# Editing a minibinder against a deazaflavin-dependent oxidoreductase

A tryptophan sits on a helix of the target, where both helices of an 80-residue minibinder lean against it. The target is a deazaflavin-dependent oxidoreductase of the nitroreductase family, from Spongiibacteraceae. All structures and binding effects here come from computation, not measurement.

Target sequence: MANYQWFGKVHTFVYRASGGLIGHHLGEHPTALLYTVGAKSGRSRITPVRYYALDDHGIVIIASNNGQTKPPAWWFNIKAQPSFDIRVGRQRQKVRAELISGDRREVLWSQITAINPRTKSYMKTAGREIPVILLRRMADK

Starting binder: SNEEELEELEEDMEYLQEDMMFVLDLAQDFLEEVAAKSSEGLSESEIKYVREMMRDMRELMKIFREEAKEILKEMAEALQ

Each step edits the best binder so far, called the reference, and edits carry forward only where stated.

Step 1. Isoleucine goes in place of Val23, which touches target Val10 and Phe13, and leucine in place of Asp25, which bonds with target Arg118 and Tyr122. Relative to the reference, the predicted association is about unchanged. Ile23 meets target Trp6 and Phe13, while Leu25 rests on target Asn66 and Arg118, so packing may offset the lost polar bonds.

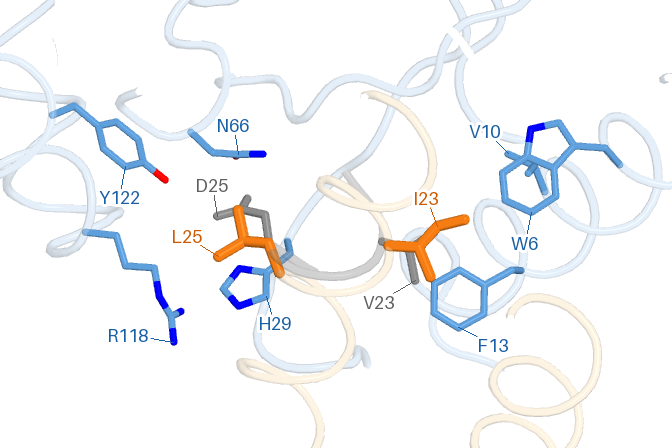
Leucine in place of Asp25 and isoleucine in place of Val23 near target Phe13 and Arg118, with old side chains gray, new ones orange and target residues blue. Throughout, dashed lines are the polar contacts of just the one model drawn; some don't hold up in repeat predictions, and the text doesn't count them.

Step 2. Aspartate goes in place of Glu18, which lies against target Pro72 and Ala73 and hydrogen-bonds to the latter's backbone. This variant is predicted to bind more avidly and becomes the reference. Asp18 keeps those contacts and also bonds to the backbone of target Trp74, suggesting that the shorter side chain positions its carboxylate better.

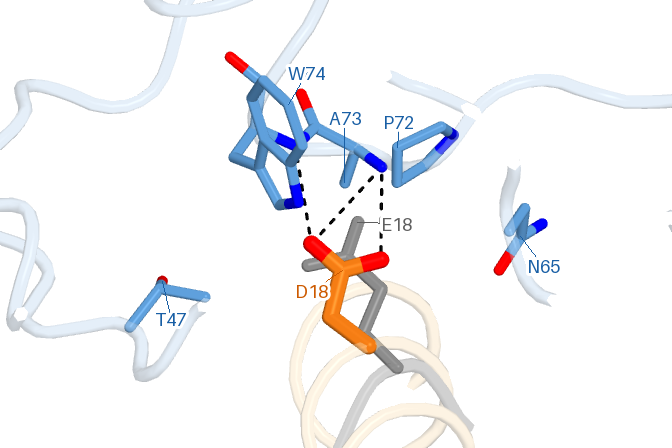
Aspartate in place of Glu18, beside target Pro72, Ala73 and Trp74.

Step 3. Phenylalanine goes in place of Asp12, which hydrogen-bonds to target Tyr4, and glutamine in place of Ile63, which touches target Trp6 and Lys9. If both edits are made, the binder is expected to bind far worse. No reliable bound structure emerges. Crowding at position 12 or lost hydrophobic packing at 63 could be responsible.

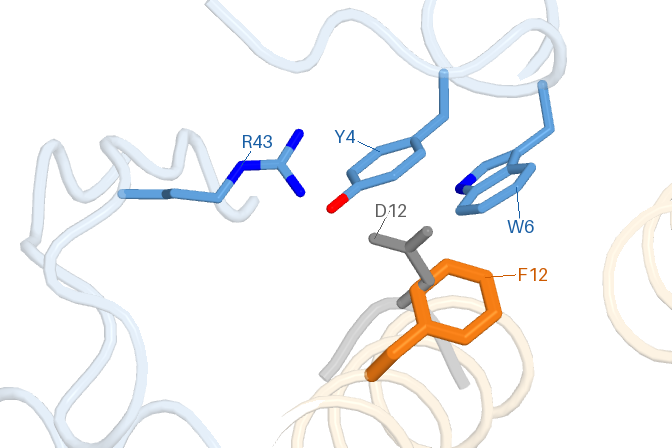
Phenylalanine in place of Asp12, overlaid on the earlier pose near target Tyr4, Trp6 and Arg43.

Step 4. The binder takes aspartate in place of Glu32, which pairs with target Arg118, and arginine in place of Met57, which rests on target Phe13. Versus the reference, modelled binding is about equal. Both contacts survive, probably because aspartate keeps the charge and arginine's long stem can pack much as methionine does.

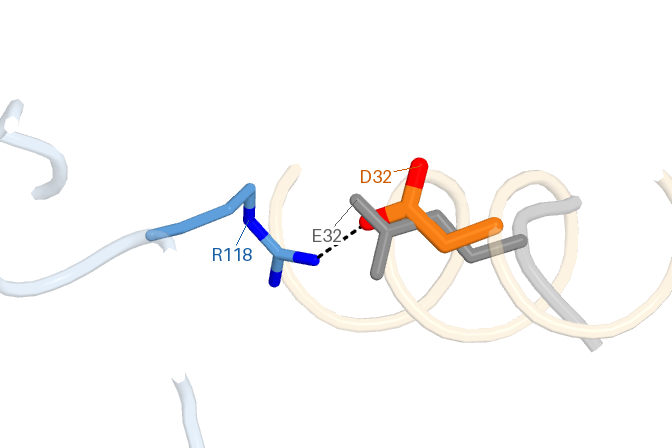
Aspartate in place of Glu32, beside target Arg118.

Step 5. Lysine goes in place of Phe22, which nestles among target Val14, His29, Thr31, Pro48 and Val49, and tyrosine in place of Glu33, which grazes target Leu26 and Gly27. In terms of predicted binding, this is a large setback, and the binder cannot be placed with confidence. Burying a charge in a largely nonpolar pocket is a plausible cause, though the tyrosine may contribute.

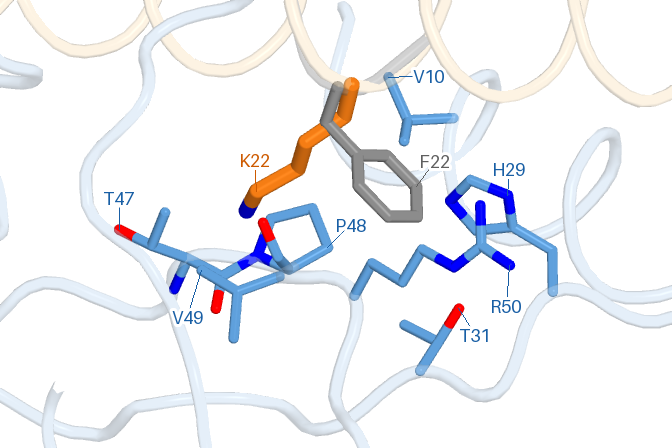
Lysine in place of Phe22, overlaid on the earlier pose among target Thr31, Pro48 and Val49.

Step 6. Histidine goes in place of Asp18, which bonds to the backbone of target Ala73 and Trp74, and glutamine in place of Met21, which contacts target Asn66. The variant is expected to bind on par with the reference. His18 instead touches target Thr47 and bonds to the backbone of target Pro48, perhaps a fair exchange. Gln21 still touches target Asn66, without the former backbone hydrogen bond.

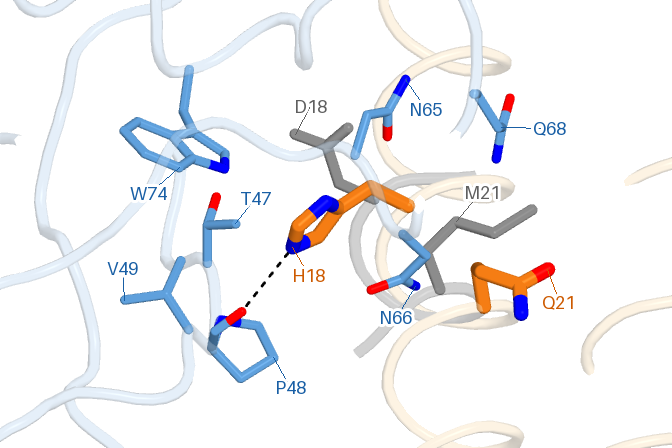
Histidine in place of Asp18 and glutamine in place of Met21, near target Thr47, Pro48 and Asn66.

Step 7. Tyrosine goes in place of Met21, beside target Asn66, and valine in place of binder Leu26, which touches target Phe13, Val14, Ala17 and His29. Relative to the reference, the pair strengthens the computed association, and both edits are kept. Tyr21 additionally reaches target Gln68, while Val26 retains target Phe13 and His29. Either the added reach or an easier fit for the smaller valine could explain the gain.

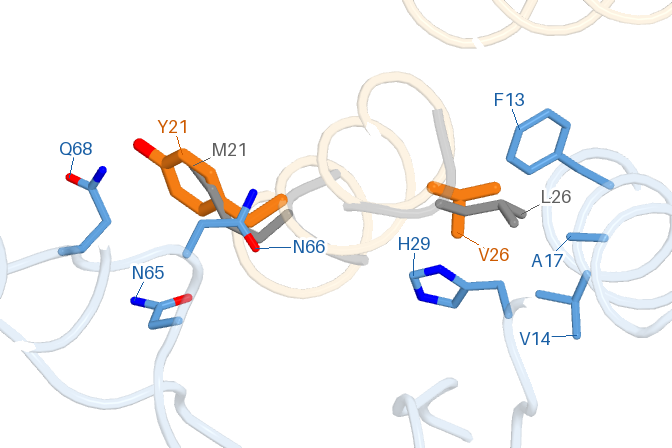
Valine in place of binder Leu26 and tyrosine in place of Met21, near target Phe13, His29, Asn66 and Gln68.

Step 8. Methionine returns in place of Tyr21, which lies on target Asn66 and Gln68, and glutamate goes in place of Asp56, which pairs with target Arg16. This variant is predicted to bind about as well as the reference. Met21 keeps tyrosine's partners, and Glu56 adds packing to its salt bridge. The ring seems dispensable, hinting that valine matters in step 7.

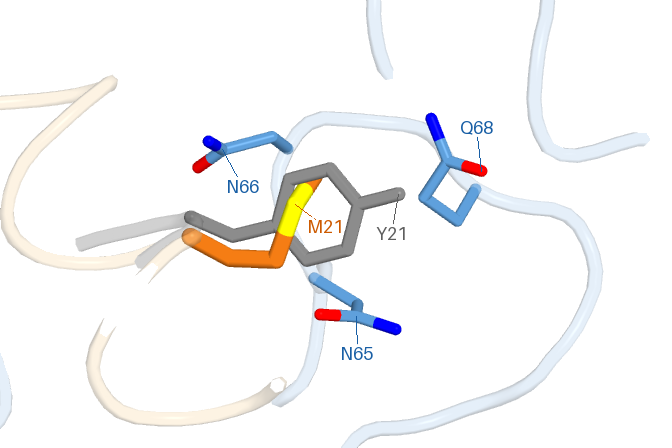
Methionine in place of Tyr21, beside target Asn66 and Gln68.

Step 9. Serine goes in place of Glu33, which now touches target Leu26 and bonds to the backbone of target Gly27, and glutamine in place of Asp56, the partner of target Arg16. With these edits, the binder is predicted to bind about equally well. Both new residues only brush the target, so the surrendered bonds may be worth little, as is common where water competes.

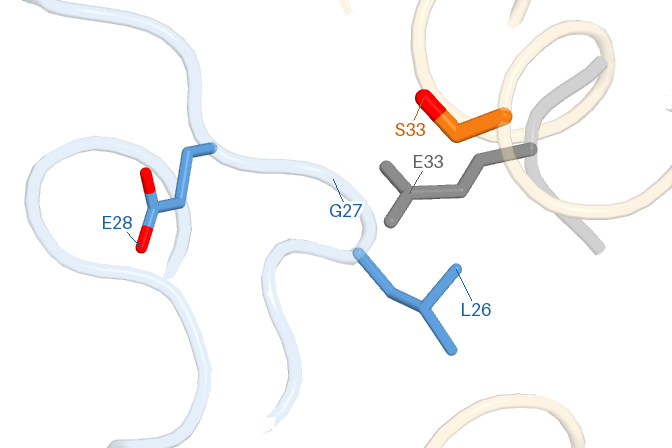
Serine in place of Glu33, near target Leu26 and Gly27.

Step 10. Methionine goes in place of Glu10, which skims target Lys40, and glutamine in place of Asp18, bonded to target Ala73 and Trp74. Versus the reference, the pair is predicted to bind worse. Met10 finds no lasting contact, and Gln18 keeps only packing against target Pro72. Losing the backbone bonds without replacement is the likelier cause, though neither edit is tested alone.

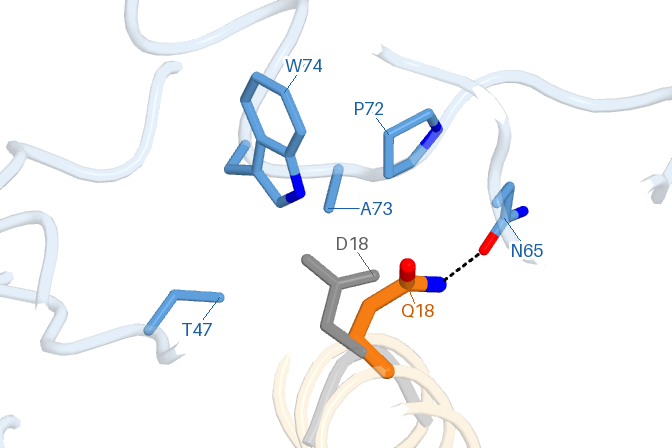
Glutamine in place of Asp18, beside target Pro72, Ala73 and Trp74.

Step 11. The binder takes methionine in place of Val34, which hardly reaches target Leu26, and tryptophan in place of Met57, on target Phe13. In terms of computed binding, this is neither a gain nor a loss. Met34 settles against target Leu26 and Trp57 stays on target Phe13, so extra bulk alone seems to offer little.

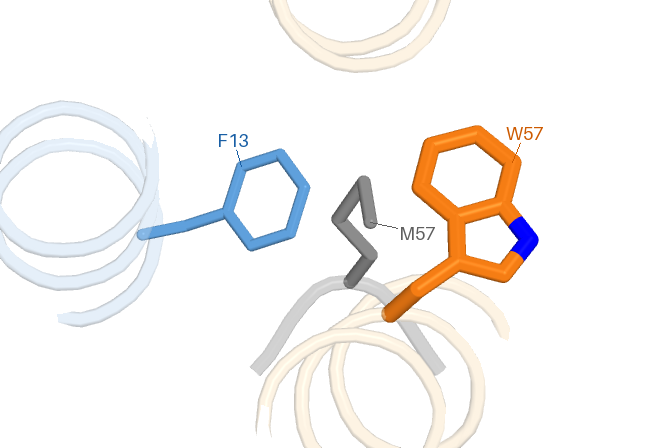
Tryptophan in place of Met57, beside target Phe13.

Step 12. Glutamine goes in place of Tyr21, which lies against target Asn66 and Gln68. The variant is expected to show binding on par with the reference. Gln21 preserves the backbone hydrogen bond to target Asn66 and also bonds through its side chain, which may balance the lost packing.

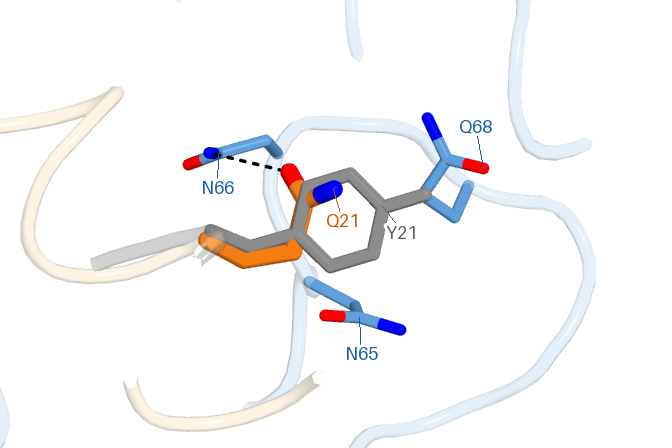
Glutamine in place of Tyr21, beside target Asn66 and Gln68.

Step 13. Glutamine goes in place of Leu24 and phenylalanine in place of Val34, residues that only graze target Asn66 and Leu26, respectively. Relative to the reference, the modelled association is essentially unaltered. Gln24 remains marginal and Phe34 holds no consistent contact, so both probably lie too far out to matter here.

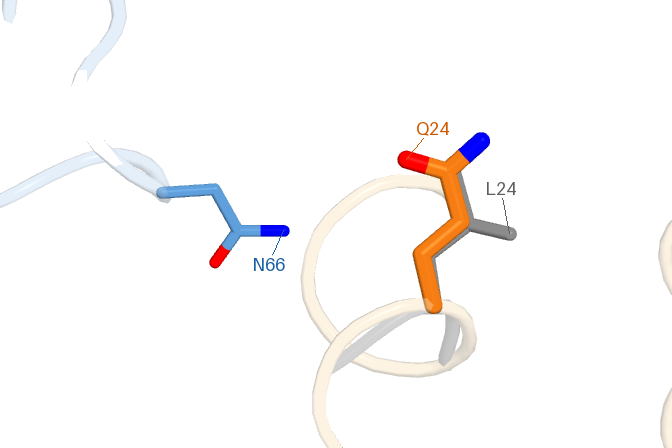
Glutamine in place of Leu24, near target Asn66.

Step 14. Tryptophan goes in place of Phe22, in the pocket lined by target Val14, Thr31, Pro48 and Val49. This variant is predicted to bind about as avidly as the reference. Trp22 reaches target Phe13 and hydrogen-bonds to target Thr31, while binder Val23 loses touch with that phenylalanine. The pocket apparently accepts a larger ring without rewarding it.

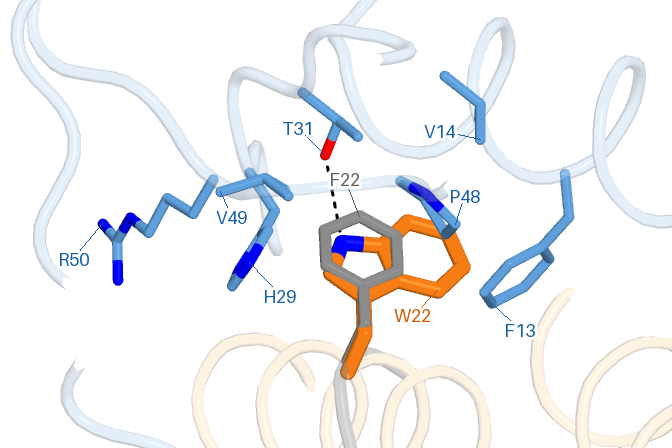
Tryptophan in place of Phe22, among target Phe13, Thr31 and Pro48.

Step 15. Glutamate goes in place of Asp56, paired with target Arg16, and phenylalanine in place of Met57, on target Phe13. If both edits are made, the binder is expected to bind better, and both carry forward. Glu56 packs along the arginine while keeping the salt bridge, and Phe57 meets target Phe13. Aromatic packing may help, but glutamate in step 8 and tryptophan in step 11 belong to neutral pairs, so the gain may need this particular ring or the combination.

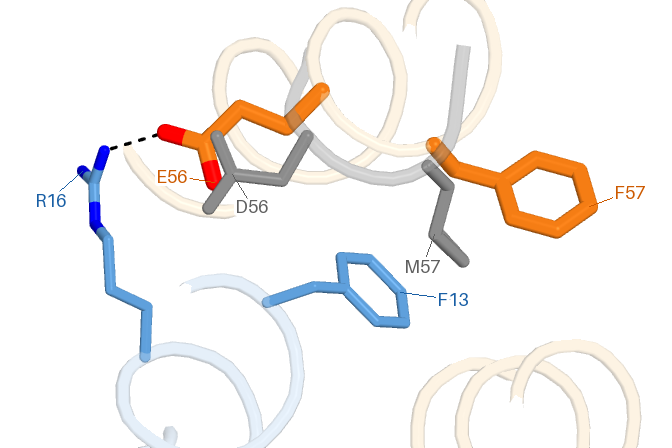
Glutamate in place of Asp56 and phenylalanine in place of Met57, beside target Phe13 and Arg16.

Step 16. Glutamate returns in place of Asp18, bonded to target Ala73 and Trp74. Methionine goes in place of Asp25, which now hydrogen-bonds to target His29 and Tyr122 and pairs with target Arg50 and Arg118. Versus the reference, predicted binding is far worse. Glu18 loses the bond to target Trp74, and Met25 makes only glancing contacts. Both losses plausibly count, and Asp25 has a richer network to lose than in step 1.

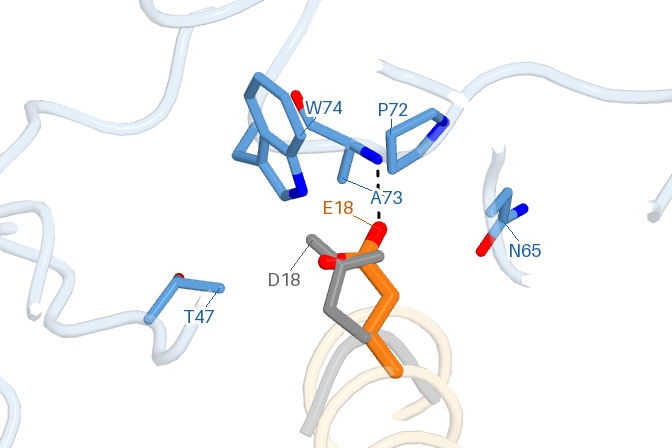
Glutamate in place of Asp18, beside target Pro72, Ala73 and Trp74.

Step 17. Aspartate goes in place of Glu8, which lies against target Arg43 and bonds to it through the binder's backbone. In terms of expected binding, the edit is neutral. Asp8 loses the packing but keeps the bond, which presumably does not depend on side-chain length.

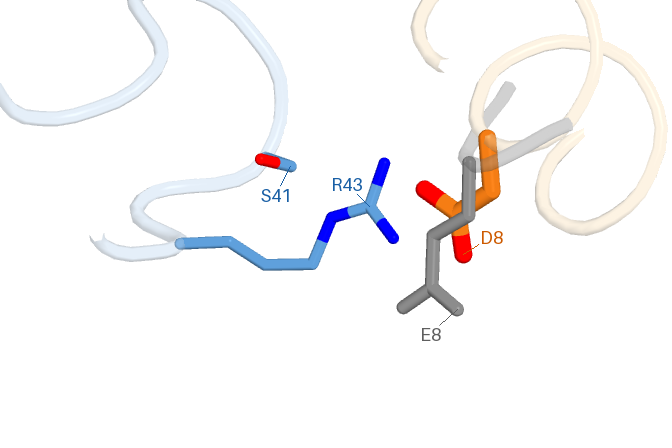
Aspartate in place of Glu8, near target Ser41 and Arg43.

Step 18. Valine goes in place of Asp19, which hydrogen-bonds to target Trp6 and pairs with target Arg45, and glutamine in place of Tyr21, on target Asn66 and Gln68. The variant is predicted to bind more strongly than the reference, and both edits stay. Val19 packs against target Trp6 and Pro48, Gln21 hydrogen-bonds to target Asn66 and Gln68, and binder Glu11 and Asp12 take up target Arg45. Since glutamine alone is neutral in step 12, valine's fit between nonpolar rings is the likelier source of the gain.

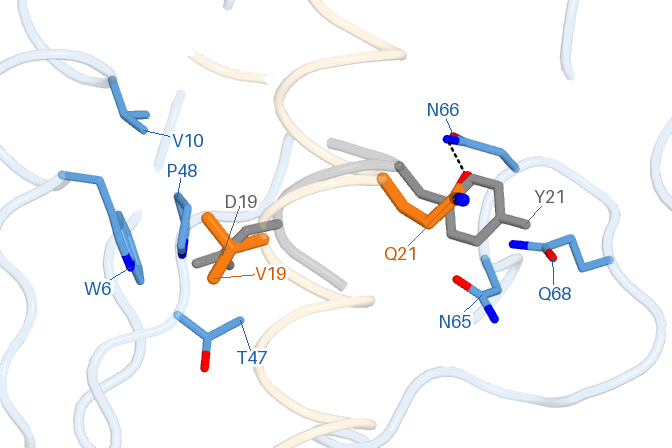
Glutamine in place of Tyr21 and valine in place of Asp19, near target Trp6, Pro48, Asn66 and Gln68.

The best design overall comes from step 18 and carries Asp18, Val19, Gln21, Val26, Glu56 and Phe57. It is predicted to bind far better than the starting binder, with a confidently modelled interface.

Final binder: SNEEELEELEEDMEYLQDVMQFVLDVAQDFLEEVAAKSSEGLSESEIKYVREMMREFRELMKIFREEAKEILKEMAEALQ

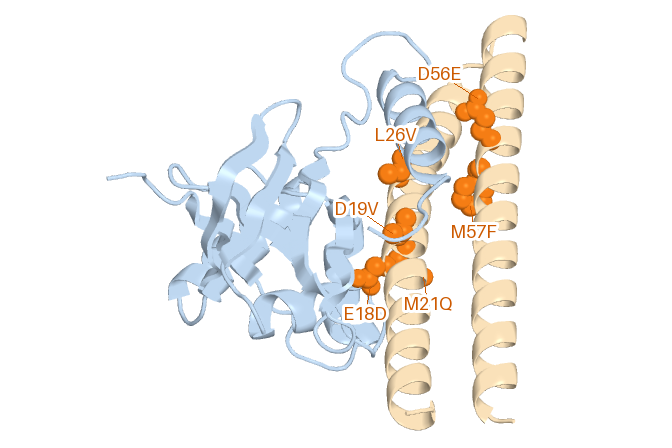
The whole final complex, with the target pale blue, the binder pale orange and side chains that differ from the start as orange spheres.

The predictions favor a hydrophobic center on the binder. An aromatic ring at 22 fills the pocket by target Pro48 and Val49, valine at 19 meets target Trp6, and Val23, Val26 and Phe57 gather around target Phe13, although several of these choices are tested only in pairs.

Around that center, they favor well-placed acids: aspartate at 18 for the backbone of target Ala73 and Trp74, and probably aspartate at 25 for target Arg50 and Arg118. Glutamate at 56 suits target Arg16, though its charge appears optional. Binder position 21 accepts glutamine, tyrosine or methionine, while the edits tried at 8, 24, 32 and 34 make little difference.

The changes to avoid, judging mostly from paired edits, are glutamate or glutamine at 18, a charge at 22, removal of the acid at 25 once its network has formed, and a bulky ring at 12 together with a polar residue at 63.